Q: What surface does this nanobody cover on its target, the ribonuclease VapC from Luteitalea?

Target: MTTPVHLDTSFLVRSVCPENVEAASLLEWLEQGRPVMISAMVWAEFLCGPLTDGQRTLAMQVVGEPVAVGGREAELAARLYNTSGRRRGSLADCLIAAAAIEGGAPLATADNSFARFADAGLLLA

Starting nanobody: QVQLVETGGGLVQAGGSLRLSCAASGNTSNFIVMGWFRQAPGKQRELVAAIWIVGMEIYADSVKGRFTISRDNTKGSVYLQMNSLKPEDTAVYYCAAVERTPGRVVKAYWGRGTQVTVSS

Structure prediction before any mutation:
Amino acid sequence: MTTPVHLDTSFLVRSVCPENVEAASLLEWLEQGRPVMISAMVWAEFLCGPLTDGQRTLAMQVVGEPVAVGGREAELAARLYNTSGRRRGSLADCLIAAAAIEGGAPLATADNSFARFADAGLLLA
Amino acid sequence: QVQLVETGGGLVQAGGSLRLSCAASGNTSNFIVMGWFRQAPGKQRELVAAIWIVGMEIYADSVKGRFTISRDNTKGSVYLQMNSLKPEDTAVYYCAAVERTPGRVVKAYWGRGTQVTVSS
């Protein structure tokens, strides 16, 4: 049984560009039958960036329907925010981490700042 | 049920060329990416090249400029043109395809592999 992996926005953006190592990592997970998932927060951030139609379509095919942000994710994100210094602008990262934790999946990211959530149960891919 | 069959492997001298083909049978309409992996004796399986249905191509650094992947979406076939072959390219080459099914489930299919041997 293959454990899924969640992506943050930085990883997803890099994975749709063929020159980045994230693109190869993504393929290796898919060939292993490992589902790749994102929260709705990641999807919103990704779509705000400059994308070609091909990149948007590729991302939709890889991740499928984004995971909704519900009450459980919101409550955990608030706890992550409150215990990690209440940094302005960090709530999106807290929501992204909360989705991975609630989904029982490691988070793949190109952003080193997510390591601060390890004590709260975030595993990094 | 989906099956992948590789053809085109064989023995070739260094500097030569081979063209690998992968034929897919069954329903290929949900394939999102197809590609080639290889495994040399005593080594881990590694990506060689992949092509997404939207056309994006990915190559391992070791084969860039020498190998070209292509795909016939109507037939669900994928091809690997291998030029300027080196002894280091000797391996079993596997065709792989990834299908997205409803929901968040992915399913990977693998061929049985074809041997490529490059003599010096």

A: It covers a largely hydrophobic helical patch around target L27, L30, L58 and V62, plus neighboring loops. Numbering runs sequentially along each chain, not by an antibody scheme. All structures and effects on binding here are computed, not measured.

Q: The first step is V54L+R104K. Binder V54, in CDR2, rests against target T57 and L58. Binder R104, in CDR3, touches target M37 and hydrogen-bonds to the backbone of E65 and P66. Where does this variant land relative to the start?

A: Far below it in predicted binding. No reliable pose emerges, so contacts cannot explain the drop or single out either change.

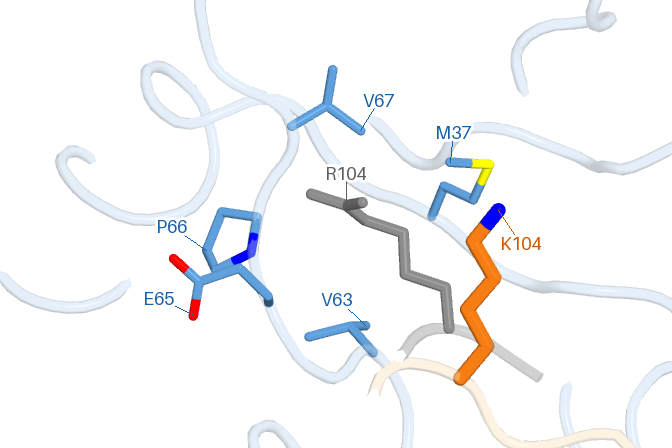
R104K near target M37, E65 and P66, with the old side chain gray, the new one orange and target residues blue. Dashes in these pictures mark polar contacts in a single prediction; some don't hold up in repeat predictions, and the text doesn't count them.

Q: In CDR2, M56 touches target V16, P18 and L58, while binder I58 touches target P18 and A23. What does M56R+I58T do to the interaction?

A: It is predicted to loosen it greatly. The binder cannot be placed with confidence, but charged and polar groups plausibly suit this greasy patch poorly.

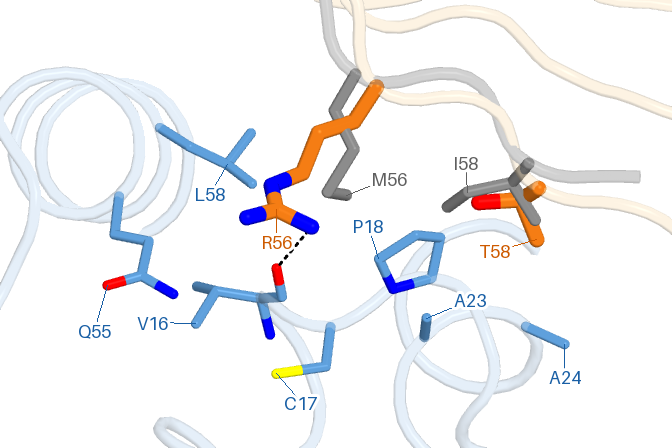
M56R+I58T beside target V16, P18, A23 and L58.

Q: V33W+R104Y enlarges a CDR1 valine lying on target L27 and replaces the arginine at target M37, E65 and P66. Keep or toss?

A: Toss; modelled binding is far worse. There is no dependable pose, so crowding by the tryptophan is only a guess.

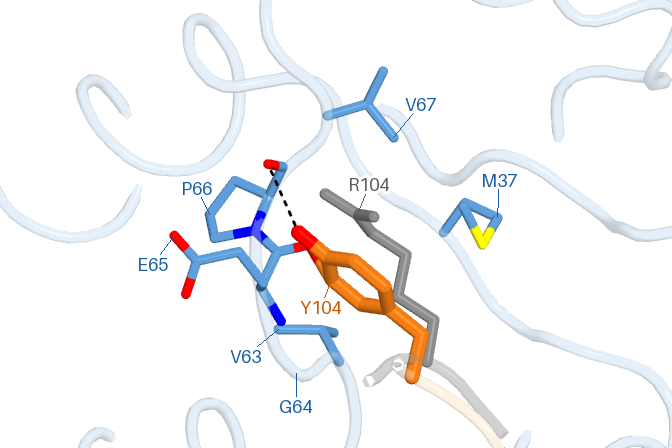
R104Y near target M37, E65 and P66.

Q: Binder W52, in CDR2, meets target L30, L58 and V62. True or false: W52G+R104F, which also replaces that same arginine, would outperform the start.

A: False, it is expected to underperform badly. Its placement is uncertain, though glycine presumably leaves a hole where the large ring sat.

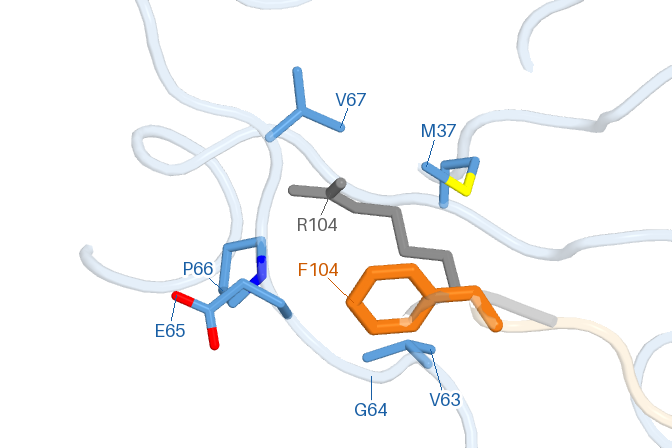
R104F near target M37, G64 and E65.

Q: W52Y+I53V swaps that tryptophan and trims its neighbor, which only grazes target Q61. Does this affect binding?

A: It seems to: predicted binding improves, making this the best design so far. Y52 lies against target L27 and L58, V53 has no lasting contact, and binder I32 gains target V62. The smaller ring may fit better between the helices, although the two changes are not separated.

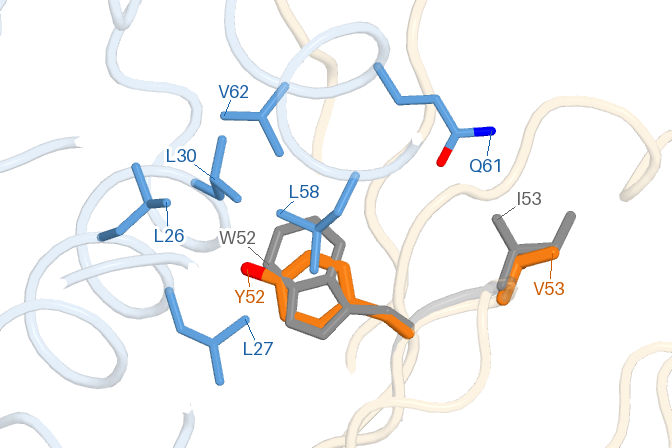
W52Y+I53V among target L27, L30, L58 and Q61.

Q: Building on that, Y52H+V54T alters the tyrosine on target L27 and L58 and the valine on target T57 and L58. True or false: this would cost binding.

A: True, the computed loss is large. The binder adopts a different pose, with H52 on target T57 and Q61 and T54 lacking a stable partner. Added polarity probably weakens the hydrophobic hold around target L58.

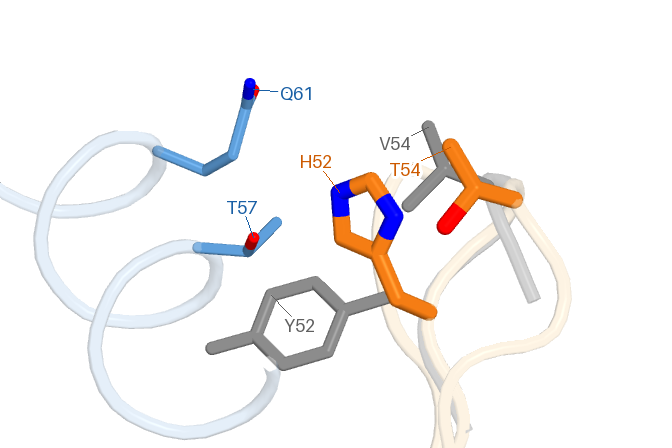
Y52H+V54T near target T57 and Q61, with the old binder laid onto the new pose.

Q: Binder I58 now touches target P18, A23 and L27, and V106 in CDR3 touches target L30 and G33. Where does I58L+V106T land against the best design so far?

A: Above it in the predictions, so both changes carry forward. Binder L58 keeps the same partners, and T106 hydrogen-bonds to the backbone of target L30, which binder Y52 now also reaches. Binder I32 and A50 lose target V62 and L27 respectively, and binder W110 loses its bond to the target E31 backbone. The new hydrogen bond or leucine's shape may outweigh those losses.

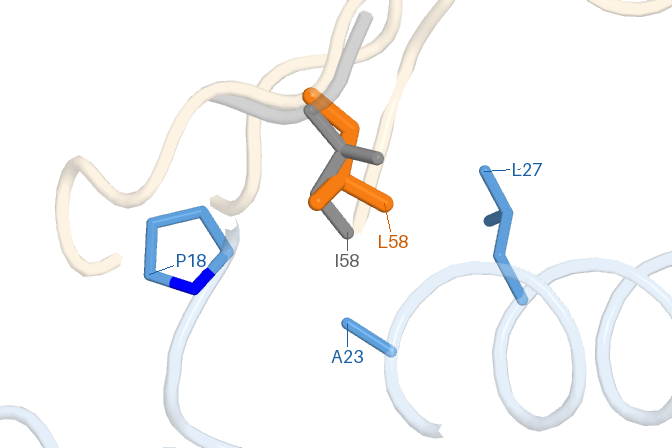
I58L against target P18, A23 and L27.

Q: M56Q+T106N replaces the methionine on target V16, C17, P18 and L58, and the threonine bonded to target L30. Say what it does to the interaction.

A: It loosens the modelled interaction sharply. Q56 retains only target P18 and L58, and N106 loses the backbone bond. Binder Y52 slips off target L30, though other contacts appear elsewhere. Glutamine is probably too polar for this spot, and asparagine may not reproduce the hydroxyl's geometry.

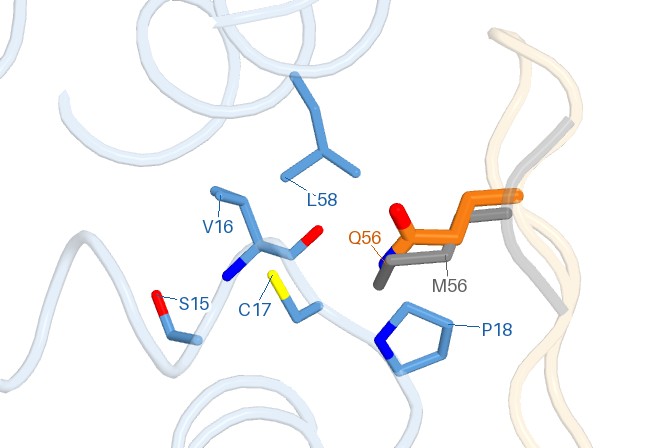
M56Q beside target V16, C17, P18 and L58.

Q: V54S+L58V shrinks the valine on target T57 and L58 and the leucine on target P18, A23 and L27. Keep or toss, binding-wise?

A: Toss; predicted binding worsens. V58 holds the same partners, but S54 merely brushes target L58. Despite some gains elsewhere, binder Y52 loses its contact with target L30, and T106 its bond there. Reduced hydrophobic packing in CDR2 is a likely cause.

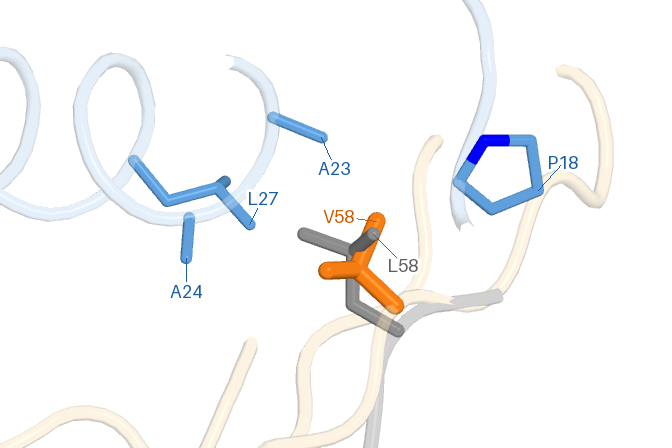
L58V beside target P18, A23 and L27.

Q: Binder E57 skims target P18, and V98 in CDR3 sits against target L30 and E31. True or false: E57Q+V98D would beat the best design so far.

A: False, it is predicted to fall far short. No trustworthy pose results, but aspartate would plausibly be unwelcome beside a leucine and a negatively charged glutamate.

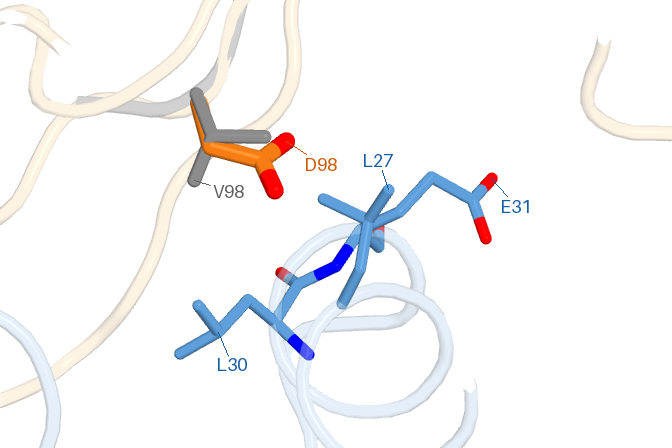
V98D near target L27, L30 and E31, with the variant laid onto the earlier design's pose.

Q: V98I+V105R changes that valine again, along with one lightly touching target G33 and P35. Tell me whether it affects binding.

A: It doesn't appear to; computed binding is about the same, and neither change is adopted. I98 keeps target L30 and E31, and R105 settles on target P35. Binder Y52 loses target L30, and binder R104 its bond to target P66. Position 98 apparently has room for a slightly larger hydrophobic group.

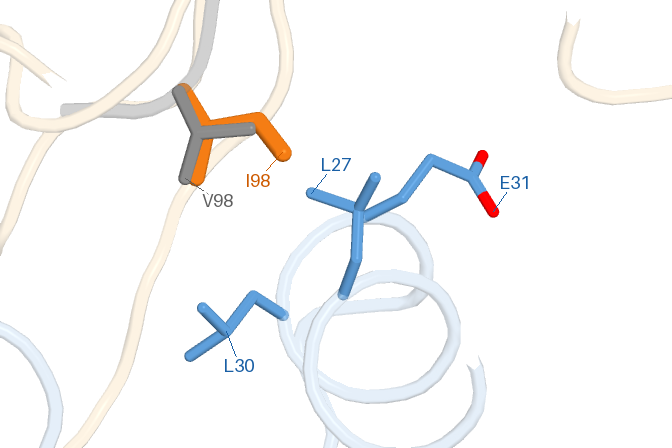
V98I beside target L27, L30 and E31.

Q: R104N+A108T replaces the arginine at target M37, E65 and P66, and a CDR3 alanine against target E31. True or false: the binder would lose some binding.

A: False; it is predicted to gain, and becomes the best design so far. N104 touches target M37 and G64 and keeps the E65 backbone bond, while T108 hydrogen-bonds to the target E31 backbone. Short polar side chains seem to suit these exposed backbone groups, though either change could drive the gain.

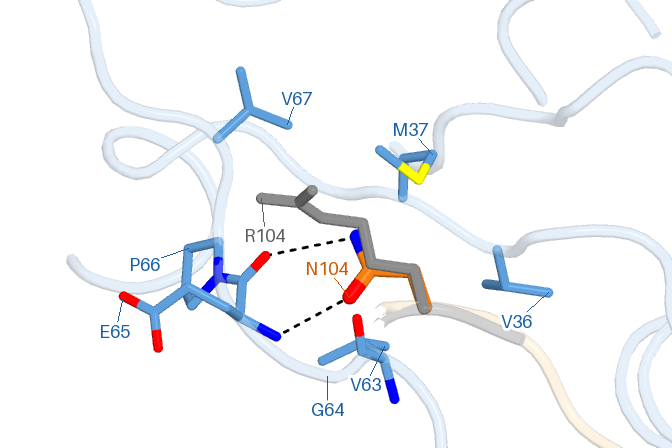
R104N near target M37, G64, E65 and P66.

Q: In CDR3, R100 bonds to the backbone of target Q61 and V62. Where does R100M+N104W land, replacing it and the asparagine at target M37, G64 and E65?

A: On par in predicted binding, so the design stays as it is. M100 rests on target V62, and W104 on target Q61, V63 and G64. New packing may offset the lost hydrogen bonds. Evidently an aromatic at 104 can be tolerated, at least in this setting.

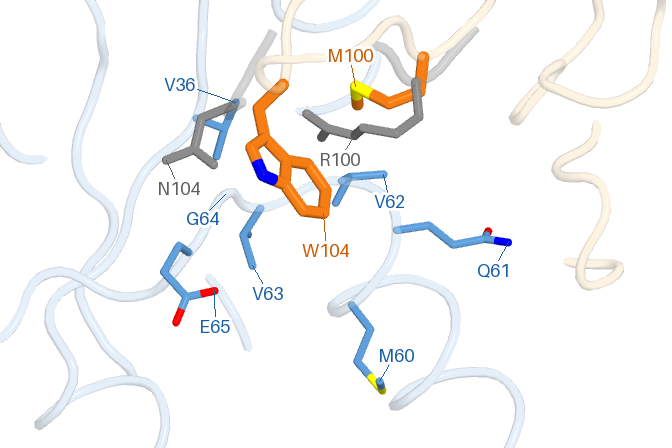
R100M+N104W along target Q61, V62, V63 and G64.

Q: Binder Y52 currently touches target L30 and L58, and R100 retains those backbone bonds. What does Y52I+R100N do to the interaction?

A: It is expected to loosen it severely. I52 touches target L27 and L58, and N100 bonds only to target Q61. Binder I32 and V53 gain contacts without rescuing it. Since the arginine was replaceable in the previous step, the missing ring is the likelier cause, though that is unproven.

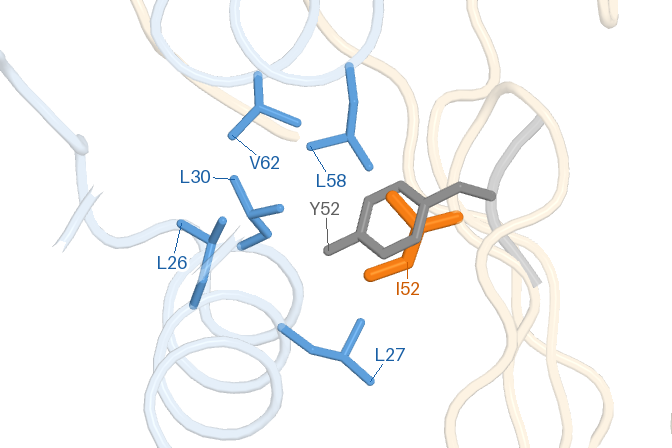
Y52I among target L27, L30, L58 and V62.

Q: V33A+T101L trims the valine on target L27 and replaces a CDR3 threonine with no consistent target contact. Keep or toss?

A: Either; modelled binding is essentially unaffected, and the changes are left out. A33 hardly reaches target L27, and L101 finds no regular partner. Binder R100 adds packing against target V62, and N104 a bond to the target V63 backbone. The valine's contact may be minor, or compensated.

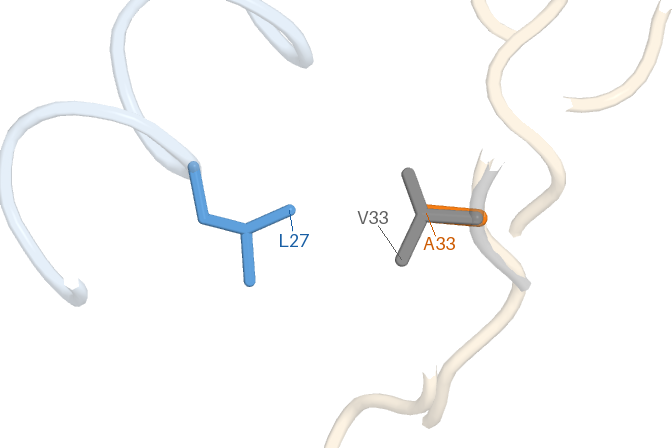
V33A beside target L27.

Q: Which design comes out best overall?

A: The one carrying W52Y+I53V+I58L+R104N+V106T+A108T. It is predicted to bind far better than the start, with a confidently modelled interface.

Its sequence: QVQLVETGGGLVQAGGSLRLSCAASGNTSNFIVMGWFRQAPGKQRELVAAIYVVGMELYADSVKGRFTISRDNTKGSVYLQMNSLKPEDTAVYYCAAVERTPGNVTKTYWGRGTQVTVSS

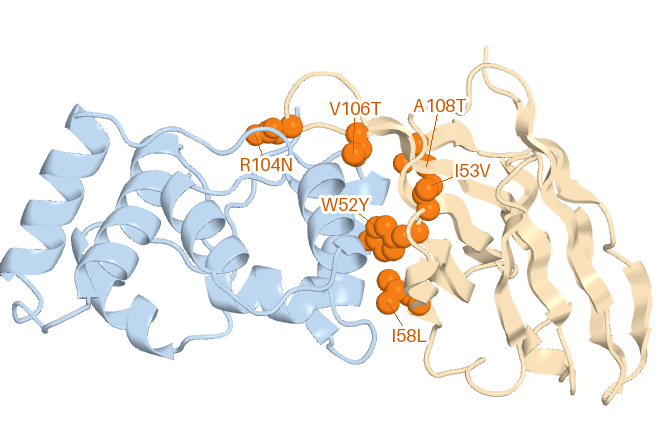
The final complex, with the target pale blue, the binder pale orange and side chains that differ from the start as orange spheres.

Q: What does this target want from a binder?

A: The predictions favor a hydrophobic center edged with hydrogen bonds to the target backbone. In CDR2, that means a sizable aromatic such as tyrosine at 52, valine at 54, methionine at 56 and leucine at 58, together covering target V16, P18, L27, L30 and L58. In CDR3, they favor valine or isoleucine at 98, threonines at 106 and 108 for the backbone of target L30 and E31, and either hydrogen bonding or bulky packing at 100 and 104.

They disfavor polar or charged replacements at binder 54, 56 and 98, and glycine, histidine or isoleucine at 52. Because the changes come in pairs, each single-position preference remains an inference.